Target, an SgcJ/EcaC family oxidoreductase from Corynebacterium: MAEAFRTAWNNADADALTAVFTEDADFVNVIGFWWRGHKQIRHNHAIGFRDMFPDTTMVFEKTRVRMLADSRVAVVHARWIMTGQRVPDSTPGSPPAGPRRGVFIFVCAQQEDGRWLAVSGHNTDIINGVQTHLVTESNNIQAVHYRPIS

Starting binder: SDEEFLDELELSGLTFRLYRDEDGNLFVIVEDLEEPDFRMRFDPLPEGGLIATQEYPDDDEVDENVVIPVSEEDRSSLRGLARVILYVFN

Structure prediction before any mutation:
């Protein structure tokens, strides 16, 4: 299940990625967009594959599976590392994109035909160098440190 | 409608259309010619930033999501806005 998602991602294949999910699945992206159903999941990932991620490599560093409901439901956590994210409008000499890390959670259910599909997916970036966030007067989220590091 | 169309451009398979509402405020509609049900709305805020709203023609639930940072340079043109908008789809 998570391997099918990773393979589709590494092929930049929005149709294969979407096929991992049920028709009415939910997916939440790294900045909080809530995509509902195959059309939204496919289309929004396809945009990302055209621009930011046409040539990325994602690997799973660690995976944990918890079985529920008499083994008809699986909750999957997958810590991912991604390299190759394209720097927009890069020219020779542009700084390369660094590796990016995060965690997926997938909630998967066995379908009537025996296939395992995700009914929900959620992605969170691992953000190095941040203690927490604060919303300021300008309604912007900012990284803040309550405990100075200098 | 009372909304005034100002400009459009195509970028990365998407159509970005700039409008002005009745109050003089700008907003951008993002659509895909190959996916007529896809639509998102982005509003440049007076204090800075770009607020993203997910709008779908057959879904009456409207989500205001995030305020995306945008430089003064990028907020001054449809091309600048469109380039910022492209990077929220990941």

All structures and binding outcomes here come from computation, not experiment.

## Trial 1

With the starting binder as the reference, what does D37E/V67L do?

Prediction: Binding is essentially unchanged, so the reference stays. Loop residue E37 keeps the negative charge and the salt bridge to target K39. Strand residue L67 packs against target N139, which valine only grazes, while binder S12 loses its hydrogen bond to target D51.

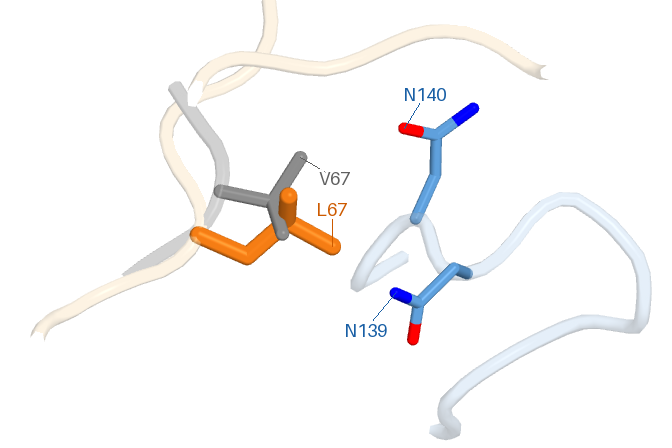
V67L near target N139 and N140, with the old side chain gray, the new one orange and target residues blue. Throughout, dashed lines are the polar contacts of just the one model drawn; only those that persist from model to model count as bonds in the text.

## Trial 2

How does L14M/Y56F/D59Y/F89M fare?

Prediction: Binding is greatly reduced, and the substitutions are dropped. In the reference, strand residue L14 rests on target I47, while loop residues Y56, D59 and F89 meet target Q40, R36 and N44/I47, respectively. The variant has no reliable placement on the target. Losing D59's salt bridge or F89's ring could matter, but the causes cannot be separated.

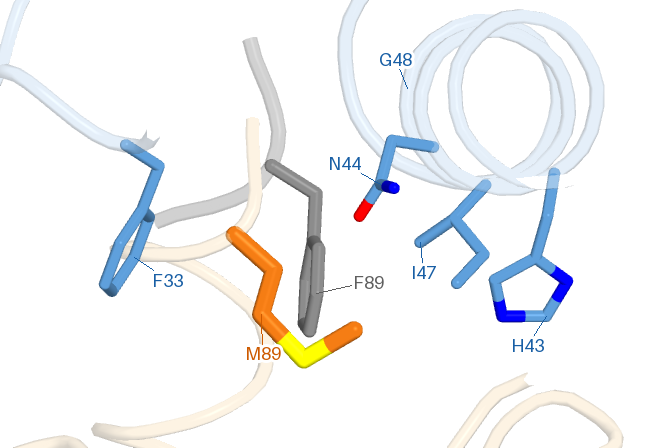
F89M among target F33, H43, N44, I47 and G48.

## Trial 3

What follows from G49N/Y87S?

Prediction: Binding is improved, and this becomes the reference. Strand residue N49 hydrogen-bonds to target N140, where glycine makes no lasting contact. In the helix, S87 gives up most of tyrosine's packing against target M52 and P88. The new bond, the reduced bulk or both may help.

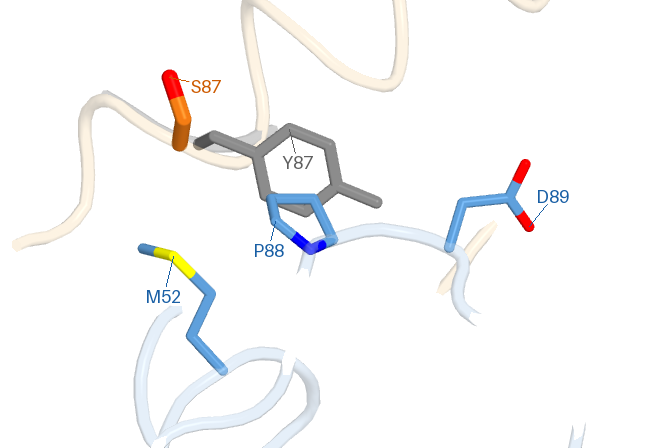
Y87S beside target M52, P88 and D89.

## Trial 4

Does E3Y make a difference?

Prediction: Binding is about the same, and E3 is retained. Neither side chain at this loop position steadily touches the target. Elsewhere, binder R83 gains packing against target P88, without evident benefit.

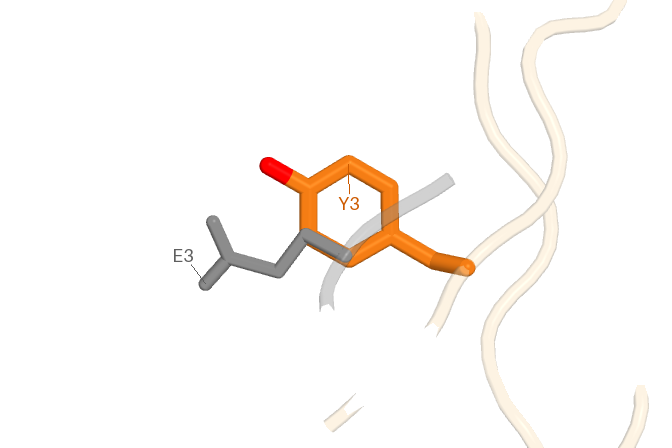
E3Y, with no target residue close enough to draw.

## Trial 5

What happens with Y56L/R83H?

Prediction: The pair falls far behind and is discarded. Reference Y56 packs against target Q40 and hydrogen-bonds to N44, and helix residue R83 forms a salt bridge with target D89. Leucine has no hydroxyl, and histidine is shorter than arginine and mostly uncharged. Either difference may explain why the variant cannot be placed with confidence.

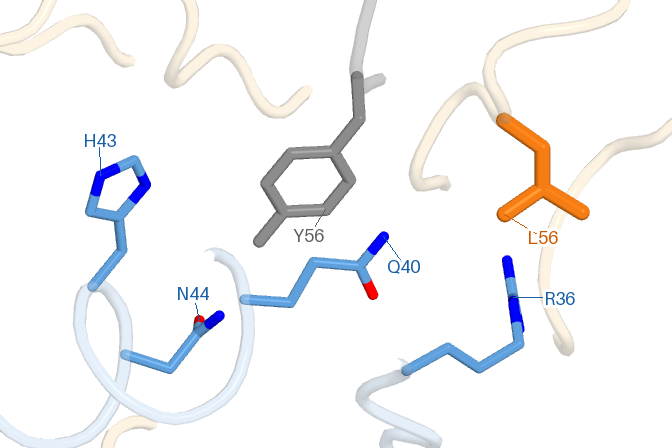
Y56L, laid onto the earlier design's pose, near target R36, Q40, H43 and N44.

## Trial 6

How does E47K/E61L compare with the reference?

Prediction: Binding is effectively unchanged, and neither loop substitution is kept. K47 trades packing against target N140 for packing against S138 and a salt bridge to E137. L61 replaces a salt bridge to target R36 with a backbone hydrogen bond. These exchanges may cancel out.

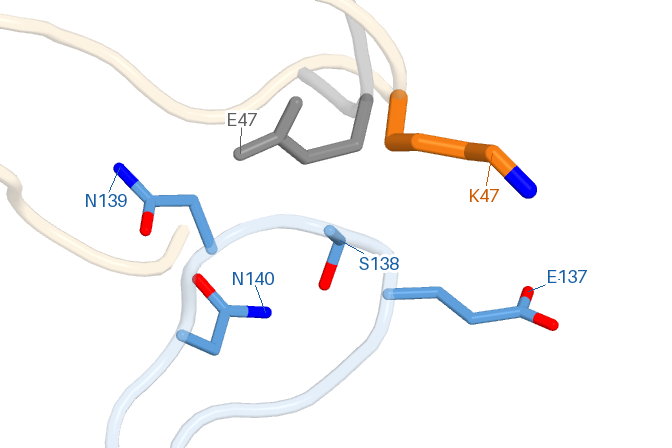
E47K near target E137, S138, N139 and N140.

## Trial 7

What is the effect of L26E/I29E/D63S/V88T?

Prediction: The set comes out ahead and becomes the reference. Strand positions 26 and 29 remain out of steady contact, and loop residue S63 only brushes target W34 and R36. Helix residue T88, shaped like valine, preserves packing against target I31 and F33 and the backbone hydrogen bond to N29.

Elsewhere in the binder, Y56 gains a hydrogen bond to target H43, R83 packs against P88, and F38 loses I47. The benefit may be indirect and cannot be assigned to one substitution.

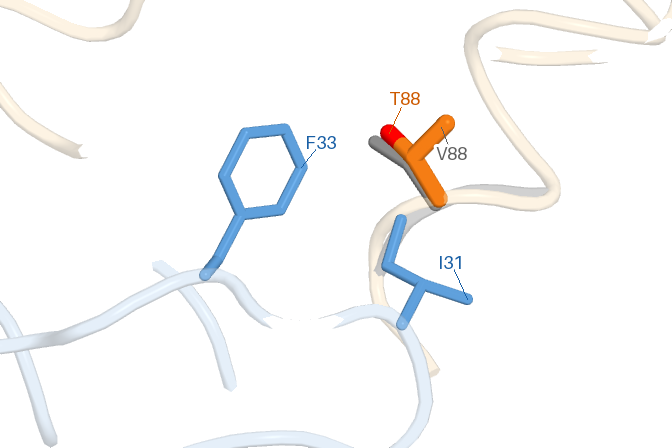
V88T beside target I31 and F33.

## Trial 8

What does R79N do?

Prediction: Binding is reduced, so R79 stays. This helix arginine packs against target D89 and forms a salt bridge with it, whereas short, neutral asparagine makes no steady contact. Binder L11 and R83 also lose packing there, suggesting that R79 helps hold this target loop against the binder.

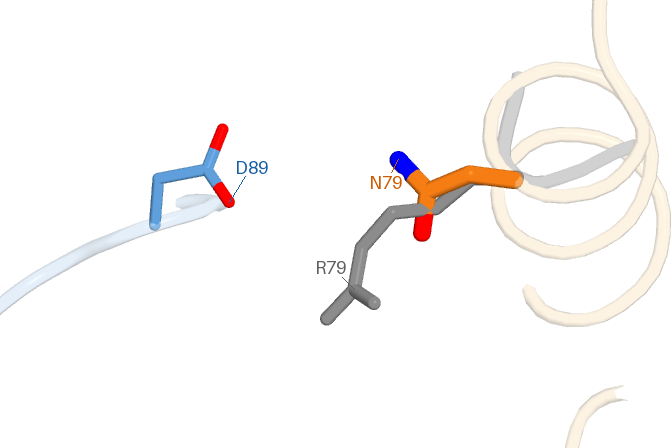
R79N near target D89.

## Trial 9

How does L14F fare?

Prediction: Binding is sharply reduced, and leucine is retained. L14 packs against target I47, but with phenylalanine no dependable binding arrangement emerges. Both are hydrophobic, so the likelier problem is fitting a larger, rigid ring into this strand position.

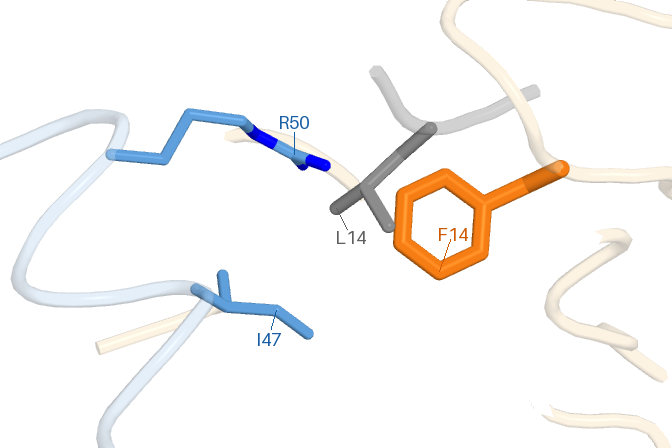
L14F near target I47 and R50.

## Trial 10

What comes of I68V?

Prediction: Binding is improved, giving a new reference. Neither side chain at this strand position steadily contacts the target, so the smaller one probably acts by adjusting the binder's own packing. Binder E64 now packs against target F33 and hydrogen-bonds to the W34 backbone, and Y56 packs against H43. Hydrogen bonds from binder N49 to target N140 and from the E61 backbone to R36 are lost.

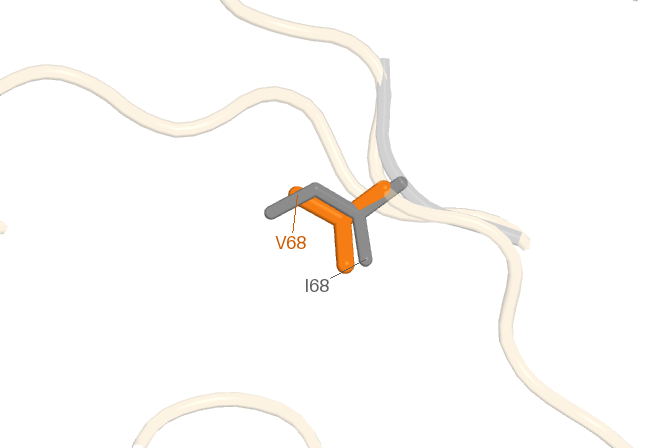
I68V, with no target residue within drawing range.

## Trial 11

What does D60P bring?

Prediction: It comes out behind and is set aside. Neither loop residue has a lasting target contact, but proline restricts the backbone and may shift its neighbors. Binder Y56 loses packing against target H43, and E64 loses its bond to the W34 backbone, although N49 regains its bond to N140.

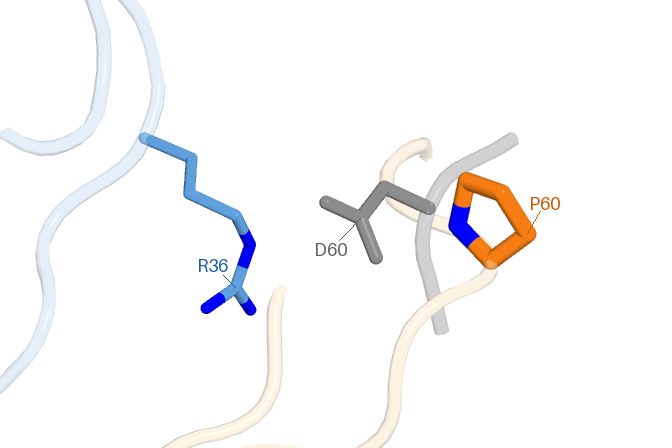
D60P near target R36.

## Trial 12

How does D37L/V62P compare?

Prediction: Binding is greatly reduced, and the reference stands. Reference D37 only grazes target K39, while V62 packs against R36. The variant's position on the target is uncertain. Removing an acid near lysine or constraining a loop with proline could each contribute.

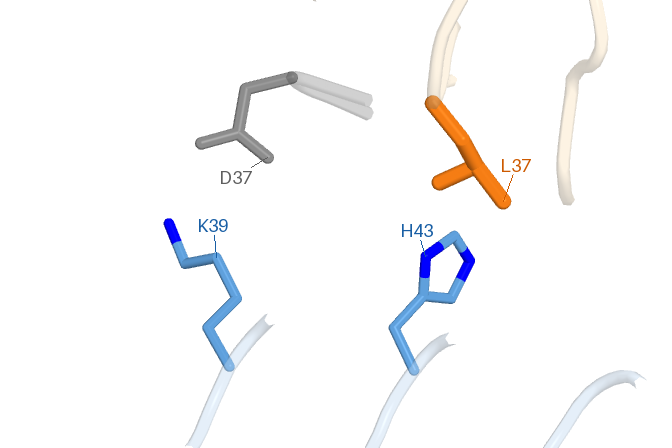
D37L, laid onto the earlier design's pose, near target K39 and H43.

## Trial 13

What happens with F38W/N49S/E64D/V66I?

Prediction: Binding is reduced, and none is adopted. Loop residue W38 adds target I47 to its H43 contact, and S49, like N49, hardly reaches N140. On a strand, I66 keeps target F33 but exchanges I31 for G32. The shorter D64 keeps its bond to the W34 backbone but loses W34 packing and the R36 salt bridge. Binder E34 and E35 also lose salt bridges to target R50 and K39. Lost charge pairing is a plausible cause, though no substitution is isolated.

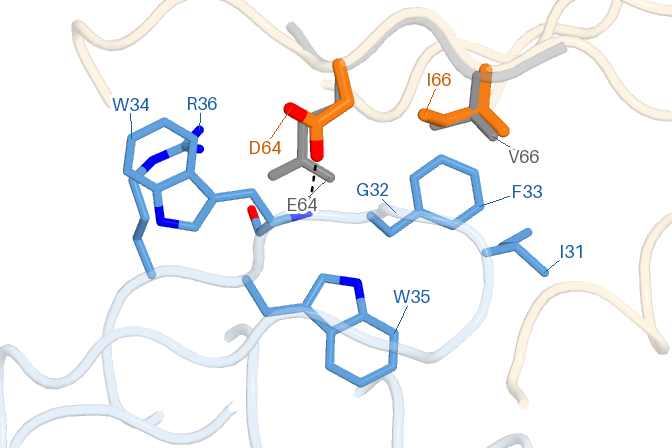
E64D and V66I along target I31, G32, F33, W34, W35 and R36.

## Trial 14

What does V62A do on its own?

Prediction: It falls behind, so valine stays. V62 packs against target R36, which alanine scarcely reaches. Binder E64 loses F33 packing and its bond to the W34 backbone, and Y56 loses H43 packing, while the N49 and E61 hydrogen bonds return. Valine's bulk may steady this loop.

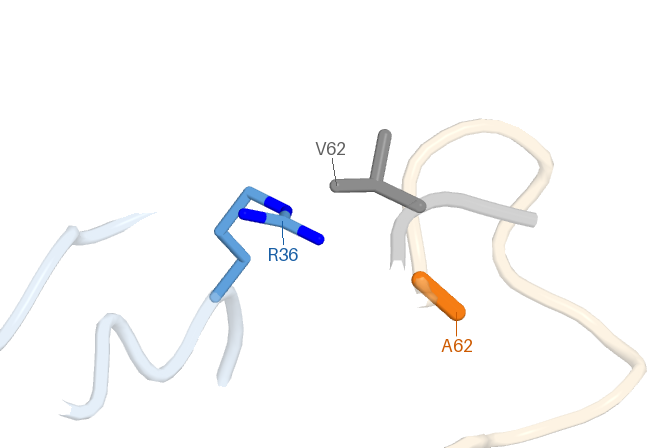
V62A beside target R36.

## Trial 15

What is the effect of S87L/F89Y?

Prediction: The pair is expected to weaken binding greatly and is dropped. L87 packs against target P88, which serine only brushes. Y89 keeps target I47 but loses N44. Binder S12 also loses its backbone bond to target R50, and Y56 loses packing against K39 and H43. The added bulk or hydroxyl may displace the binder.

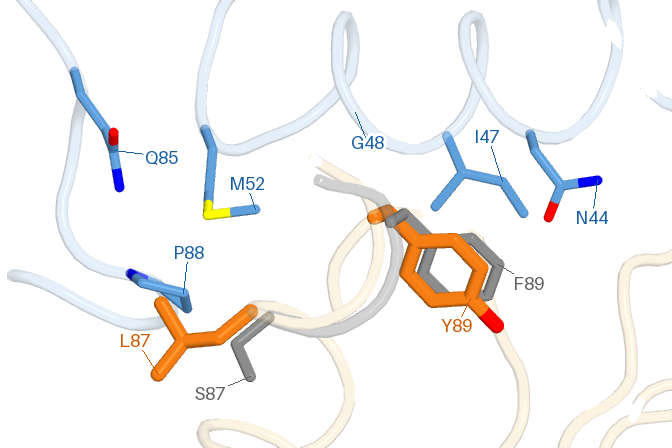
F89Y and S87L near target N44, I47, G48, M52, Q85 and P88.

## Trial 16

How does D60F/F89I fare?

Prediction: It comes out far behind, leaving the reference in place. Position 60 still has no steady contact, and I89 packs against target N44 and I47 as phenylalanine does. Binder N90 gains target F53, but E35 and Y56 lose packing against K39, and E64 against F33. The contacts at the substituted positions do not explain the large drop.

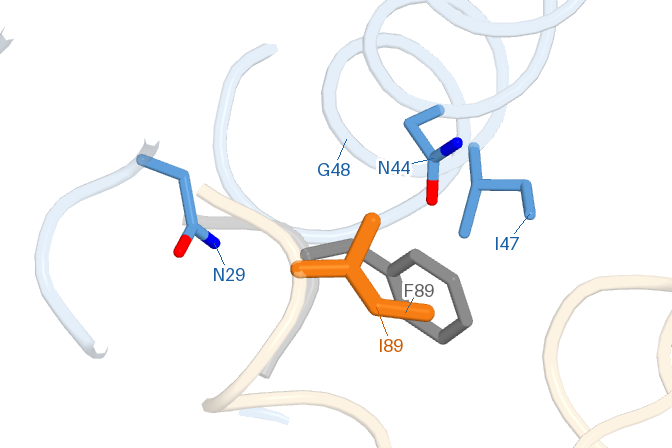
F89I near target N29, N44, I47 and G48.

## What the predictions favor

The best design, predicted to bind far better than the start, carries L26E/I29E/G49N/D63S/I68V/Y87S/V88T: SDEEFLDELELSGLTFRLYRDEDGNEFVEVEDLEEPDFRMRFDPLPEGNLIATQEYPDDDEVSENVVVPVSEEDRSSLRGLARVILSTFN

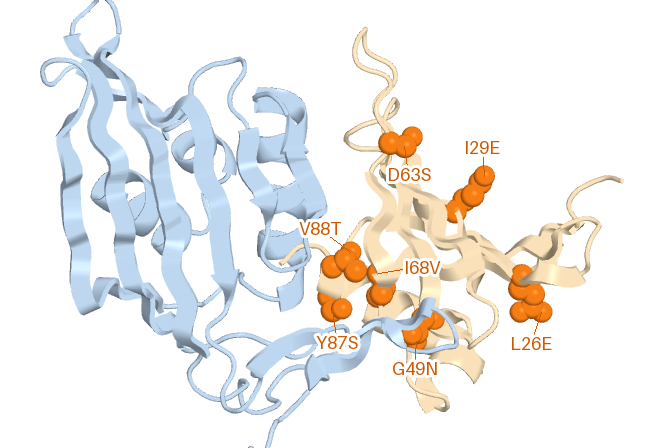
The final complex, with the target pale blue, the binder pale orange and side chains that differ from the start as orange spheres.

The modelled interface covers target F33 with binder M40, A52, Q54, E64, V66 and T88, and target I47 with L14 and F89. The predictions favor leucine over phenylalanine at 14. They also favor F89, and Y56 with its hydrogen bonds to target H43 and N44, although replacements for these appear only in combinations. The backbones of binder T88 and N90 hold target N29.

Around this core, the predictions favor complementary charges: binder R79 and R83 at target D89, D32 and E34 at R50, E35 and D58 at K39, and E64 at R36. Valine suits both position 62, against target R36, and position 68, away from the interface. Serine at 87 accompanies a predicted gain, though it is never tested alone.

The predictions argue against shortening R79 or V62, placing proline at 60, and assuming that one hydrophobic side chain can stand in for another at 14 or 89.